Nanobody substitutions against an SCP2 domain-containing protein

The target was an SCP2 domain-containing protein from Candidatus Bathyarchaeota.

Target sequence: MAFQERFESGVARFNKKVRESREILEVLEEYDGRSITLKVTDDTVYVFKIGREGLSLEVSPANPLEDMYLETSSQVLRRMLDEKKLNPTDLLLGKIKWRNISLKEVSIVKRLLEA

Starting nanobody, numbered sequentially rather than by an antibody scheme: QVQLVESGGGLVQAGGSLRLSCAVSGRTFDNYIDGWFRQAPGKEREFVATIIDILGSTLYADSVKGRFTISRDTAKNMVFLQMNSLKIEDTALYYCAVADPRYGGNYVGAGKYDYWGQGTQVTVSS

The two are predicted to dock like this:
Amino acid sequence: MAFQERFESGVARFNKKVRESREILEVLEEYDGRSITLKVTDDTVYVFKIGREGLSLEVSPANPLEDMYLETSSQVLRRMLDEKKLNPTDLLLGKIKWRNISLKEVSIVKRLLEA
Amino acid sequence: QVQLVESGGGLVQAGGSLRLSCAVSGRTFDNYIDGWFRQAPGKEREFVATIIDILGSTLYADSVKGRFTISRDTAKNMVFLQMNSLKIEDTALYYCAVADPRYGGNYVGAGKYDYWGQGTQVTVSS
């Protein structure tokens, strides 16, 4: 679980700030009940469940949800988190894969990562 | 069904400029991943440029980097390729293409693109 503590801390910080941004509140209301599955190909699966009051994290679930899905390697993920940037080359060369998620939704994740 | 129609090709002197346009109709999504490819006689179709406009992401083949610019007008559902400092080796049939936005992957590969235009000819003379 190479990213568990990092994600737990990030979720806690996000949840404390949720009521300070109208944009974040609107996103949470729109996506209430949805989830993002992040598969890290050489680590484990992280599931972020979306609710009106914030996110919750499940690490290595026995039955991962089949909703919004992102997939990458630990190397690419570590670079994104360290740099707080979604690298265009990683996106366009297929080092970050997605399914059942719109480009608008990916753009929201990008903005949150980079803030 | 998604249809793509290229325009703007023609004959141009080396060092000149052309702007290719691609009109996209029949969309089922608000955003697509857009690409330009080209094929010279007797050669395989090769990657030129790709864009995910909503993400601000572009990628170019090394042979055109710095000379060509891909862009999108989402309101008009148009994709463009601005070609500057044209060379004789840029002579080719140019195709626009779009890929299904629901599945991320490698957009340098022509096989990732689901819909293609008929092509517009660019001929660069000395």

All structures and binding outcomes described here were computed, and none was measured.

The first design added T58S, R102K and G104L to the starting nanobody, which served as the template. Predicted binding deteriorated sharply, and no reliable complex emerged. T58 and R102 had only grazed the target, whereas G104 in CDR3 had shared a backbone hydrogen bond with target W98. Leucine may have hindered that pairing, although its effect was not isolated.

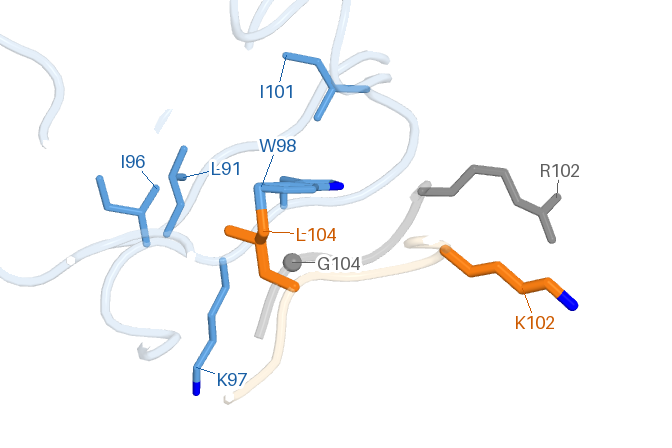
G104L and R102K near target L91, I96, K97, W98 and I101, with old side chains gray, new ones orange and target residues blue. These views use one predicted model apiece and draw its polar contacts as dashes; the text goes by what most predictions agree on, which may be fewer bonds.

What Y32R, R102D and Y107K did, basically, was reduce predicted binding severely. The nanobody could no longer be placed with confidence. Y107 had both rested against target L92 and hydrogen-bonded to its backbone, and a charged lysine plausibly suited that hydrophobic spot poorly.

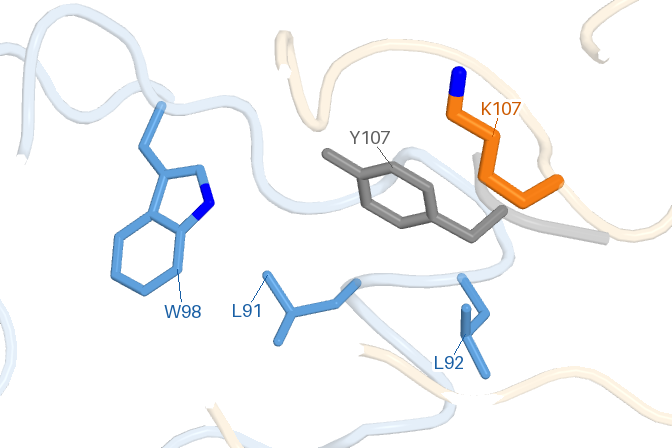
Y107K with target L91, L92 and W98.

Predicted affinity for the Y32Q, R102Y and Y103R design went down. Y102 gained a backbone hydrogen bond with target N100 and lay against target I101 and S102. However, binder position 103 lost its packing with target R99, and binder L55 lost target L91. The new contacts apparently did not cover the cost, and the template was kept.

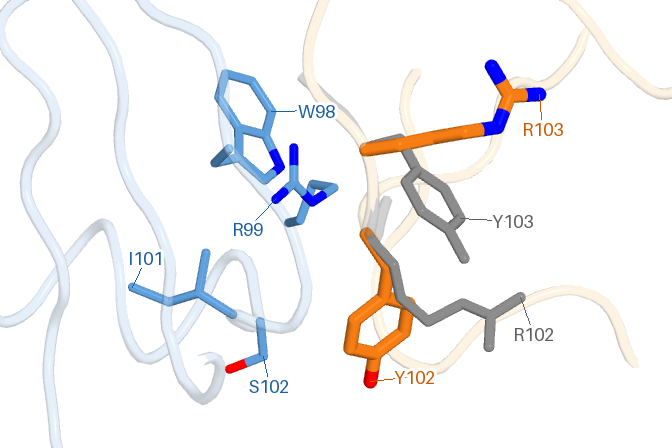
R102Y and Y103R with target W98, R99, I101 and S102.

T50L, I54M and P101L were tried next; binding dropped steeply in the model, leaving no dependable pose. T50 had contacted target L92, I54 had covered target L103, K104 and S107, and P101 had engaged target W98 and L103. Larger or more flexible side chains may have fitted these occupied sites poorly.

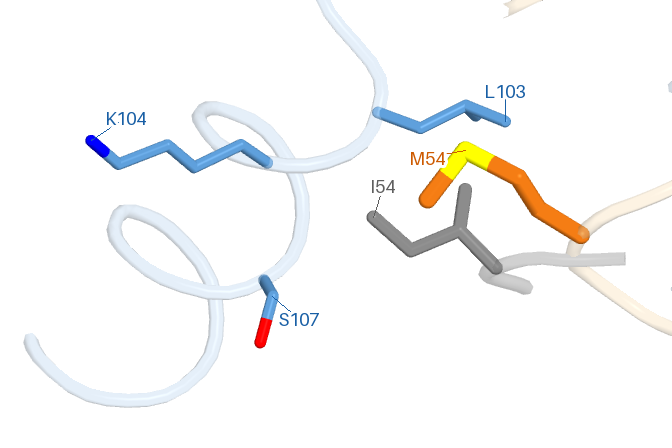
I54M with target L103, K104 and S107.

For the N31D and G104N design, binding was predicted to deteriorate. D31 still lay against target L103, while N104 packed against target K97 and W98 and hydrogen-bonded to the W98 backbone. Binder Y103 lost its packing with target R99, but the contacts did not clearly explain the decline.

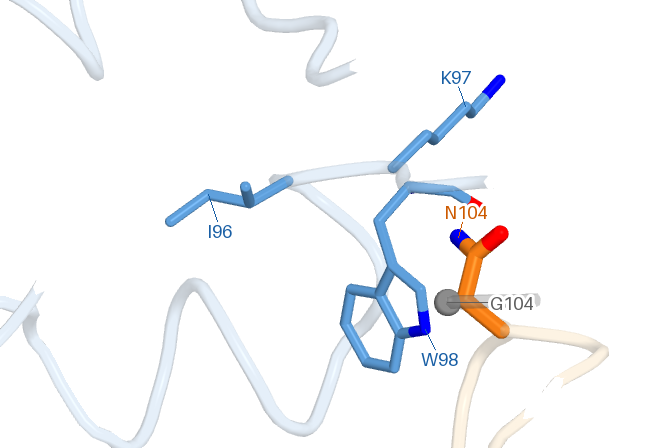
G104N with target I96, K97 and W98.

The effect of I54Y and P101M was to reduce predicted binding greatly. No trustworthy complex was obtained. Both original residues had contacted target L103, and a second unfavorable pair of replacements suggested little room for change around it, without showing which position mattered.

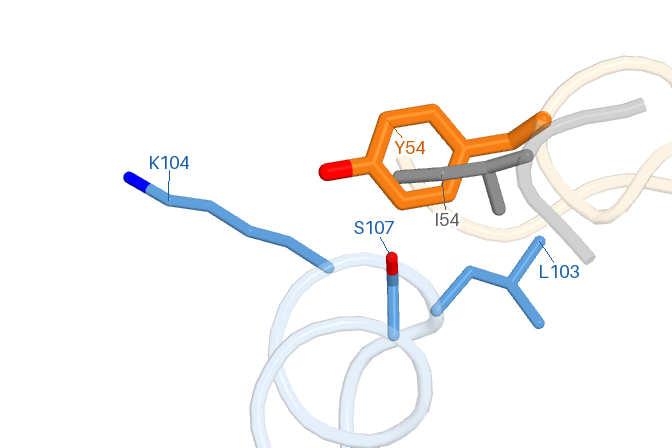
I54Y with target L103, K104 and S107.

Predicted affinity for the F29S, S57G and G104N design went up, and it became the template. N104 again engaged target K97 and W98, position 29 had no lasting contact, and G57 only brushed target P88 and L92, where serine had packed. Binder L55 gained target P88, binder I33 gained target L92, and binder N31 bonded to the backbone of target K104, although binder V108 lost target L93. Glycine may have let CDR2 settle differently. Since G104N had also appeared in a poorer design, the accompanying substitutions evidently mattered.

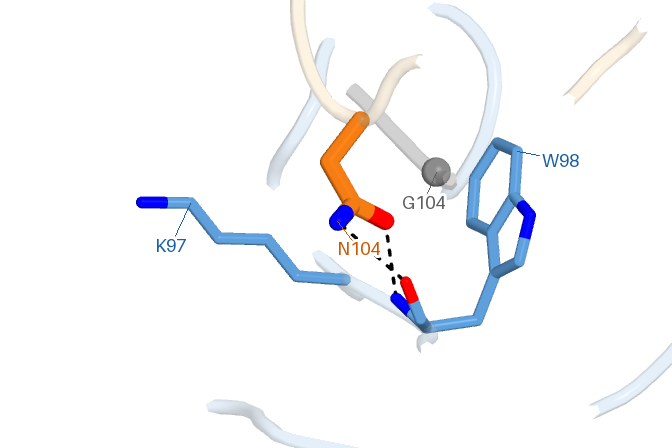
G104N with target K97 and W98.

Y103R and V108T were then tried; modelled binding rose, and both were carried forward. Binder position 103 gave up a faint contact with target W98, while T108 grazed target L92 and L93, where valine had grazed only L92. Both peripheral positions became more polar, but these small contact changes did not account for the gain.

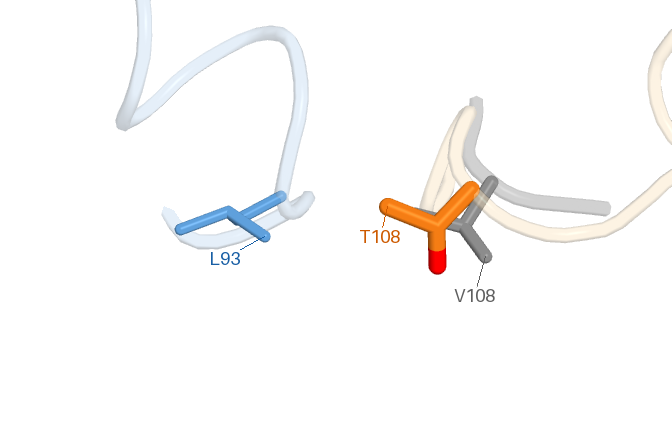
V108T with target L93.

For the T58V, N104Y and G105L design, computed binding deteriorated sharply. V58 stayed marginal. Y104 still lay against target K97 and W98 but lost the hydrogen bond to W98, and L105 lost the backbone bond that glycine had made with target G94. Bulkier residues probably kept CDR3 from aligning with the target backbone.

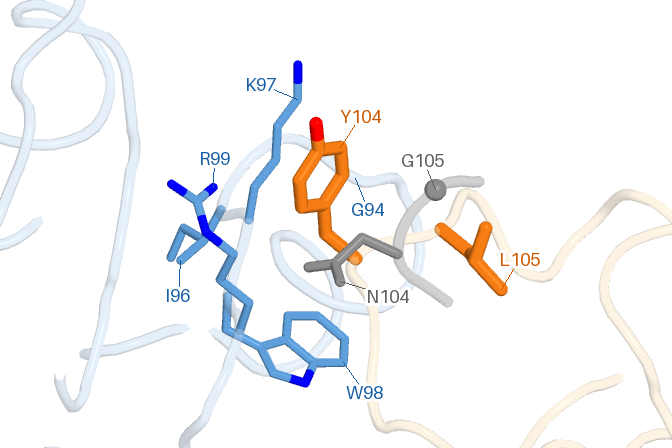
N104Y and G105L with target G94, I96, K97, W98 and R99.

What I33K, L55E and P101Y did was reduce predicted binding drastically, with no reliable pose remaining. I33 had contacted target L92 and L103, and L55 had sat among target P88, L91, V106 and S107. Burying charges on this mostly nonpolar surface was probably costly, and replacing the rigid proline may have added to the loss.

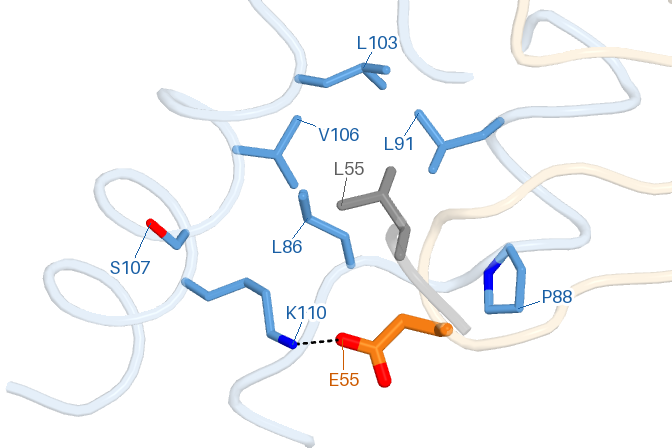
L55E with target L86, P88, L91, L103, V106, S107 and K110.

Predicted affinity for the D30S, G57S and N104G design went far down. Position 30 had no lasting contact in either form. The two reversions restored S57 packing against target P88 and the G104 backbone bond with target W98, but removed the asparagine's packing. Binder L55 also lost target P88 and L91, and binder I33 lost target L103. This supported keeping G57 and N104 together, though D30S could have contributed.

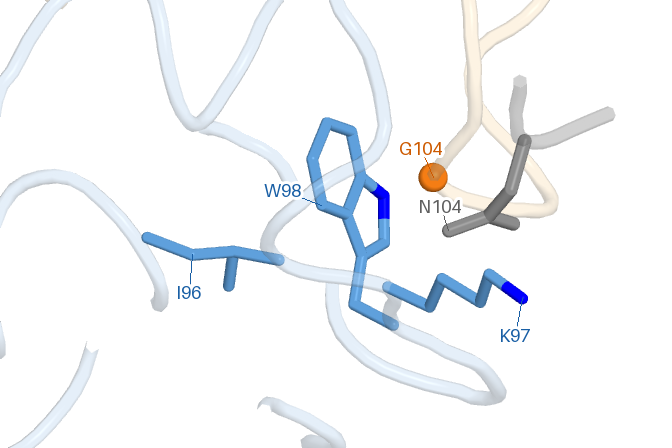
N104G with target I96, K97 and W98.

N31Y, G56A and N106Y were tried together; binding dropped, according to the model. Binder position 31 moved from target L103 to K104, which binder I54 ceased to pack against, so the tyrosine may have displaced a useful contact. A56 still grazed target P88, and Y106 kept target L93 without finding a new partner.

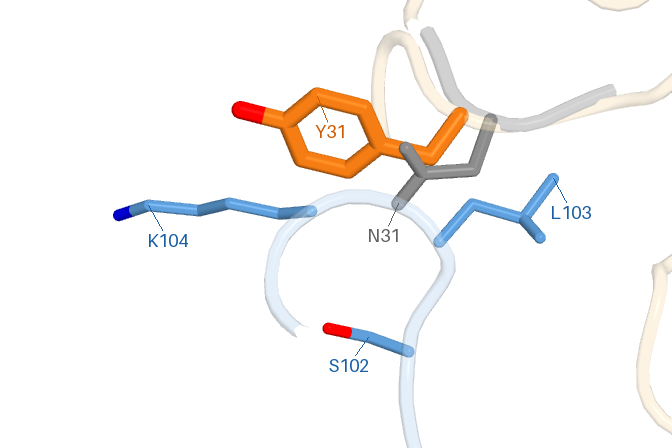
N31Y with target S102, L103 and K104.

For the N31A, Y107E and T108F design, expected binding deteriorated greatly. The nanobody shifted on the target. E107 lost the backbone bond with target L92 and the packing against target L92 and W98, while A31 and F108 made only glancing contacts. Binder P101 and N104 also lost their hydrogen bonds to target W98. As with lysine earlier, a charge in place of the ring at 107 was a likely cause.

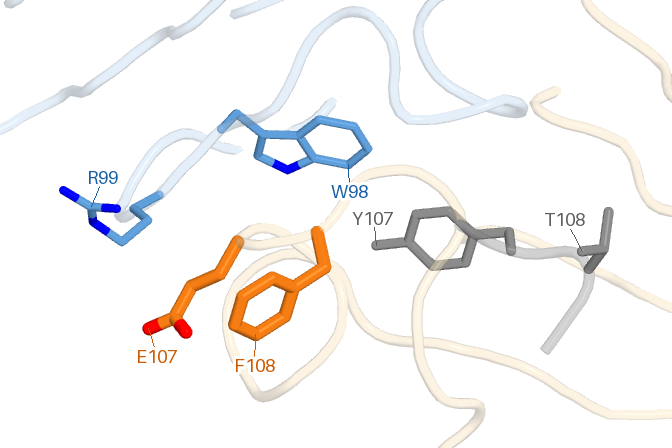
Y107E and T108F with target W98 and R99, the old binder laid onto the new pose.

The net effect of N31D, Y107F and G111E was to boost predicted binding, and this design became the template. F107 kept the tyrosine's contacts with target L92 and W98, suggesting that the hydroxyl was dispensable. D31 added packing against target S102 and a hydrogen bond to the backbone of target L103, neither of which it had made in the earlier N31D design. E111 had no stable contact, and binder P101 lost its bond to target W98 and its packing with target L103. No single substitution could be credited.

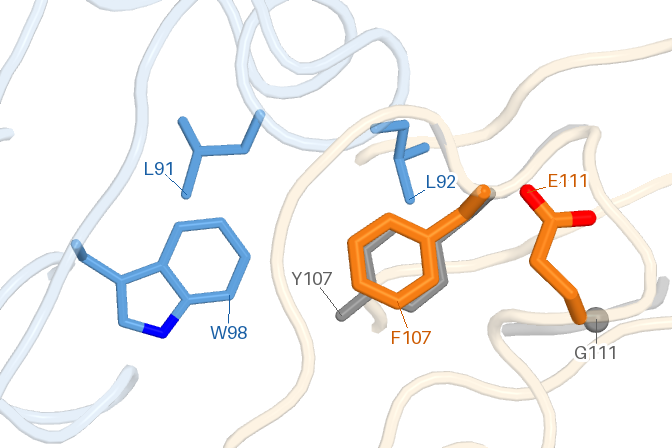
Y107F and G111E with target L91, L92 and W98.

T50F, L59F and N106F were tried on this template; modelled binding dropped steeply, and no credible complex formed. The original residues had together covered target L92 and L93. Three phenylalanines probably crowded these leucines, despite matching their hydrophobic character.

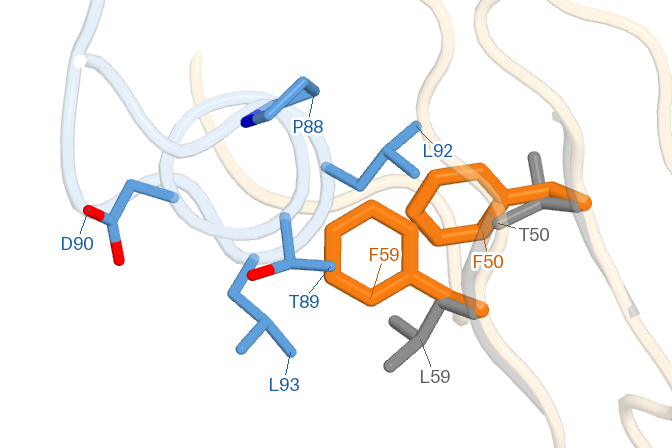
L59F and T50F with target P88, T89, D90, L92 and L93, the variant laid onto the earlier design's pose.

For the Y32R, A110P and K112A design, predicted binding persisted essentially unchanged, and the template was retained. R32 brushed target L103, and binder positions 110 and 112 remained without lasting contacts. Binder D31 lost its packing with target S102 and its bond to target L103, which suggested that neither was essential.

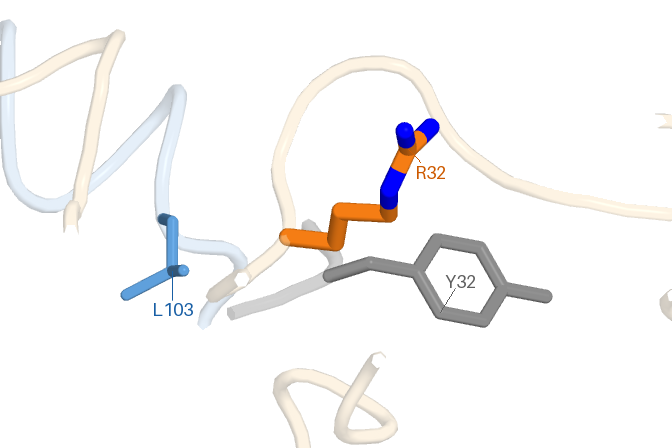
Y32R with target L103.

What Y32R, G109Y and K112A did, basically, was leave predicted binding about as it was, so none was adopted. R32 again grazed target L103, while Y109 and A112 found no steady partner. These binder positions appeared tolerant because they lay at or beyond the edge of the interface.

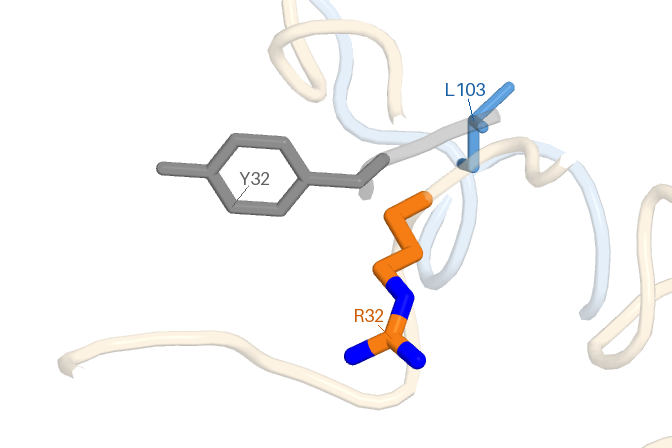
Y32R beside target L103.

The best design overall carried F29S, N31D, S57G, Y103R, G104N, Y107F, V108T and G111E. Its predicted binding was far better than that of the starting nanobody, and its interface was modelled with confidence.

Final sequence: QVQLVESGGGLVQAGGSLRLSCAVSGRTSDDYIDGWFRQAPGKEREFVATIIDILGGTLYADSVKGRFTISRDTAKNMVFLQMNSLKIEDTALYYCAVADPRRNGNFTGAEKYDYWGQGTQVTVSS

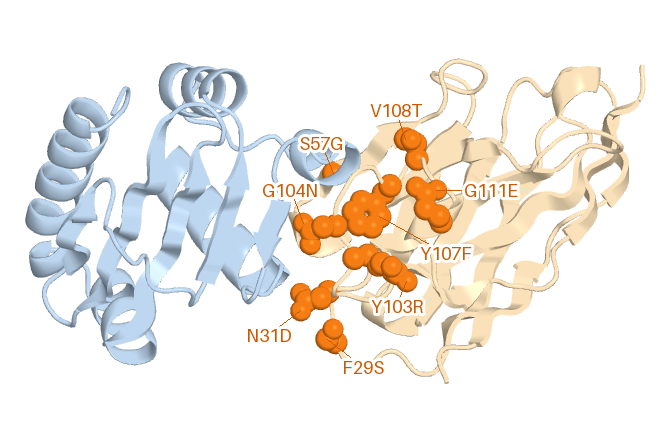
The final complex, with the target pale blue, the binder pale orange and side chains that differ from the start as orange spheres.

Overall, the predictions favored a closely fitted, largely hydrophobic surface, with binder I33, T50, I52, I54, L55 and L59 covering target P88, L91, L92, L93, L103 and V106. In CDR3 they favored hydrogen bonds to the target backbone: asparagine at 104 against target W98, glycine at 105 against target G94, and an uncharged aromatic residue at 107 against target L92, with binder N106 resting on target L93. Glycine at binder position 57 and aspartate at 31 were favored in combination with other substitutions. The predictions disfavored designs that put charges at binder positions 33, 55 or 107, added bulk at 50, 59 or 104 to 106, or replaced I54 and P101, although none of these changes was tested alone.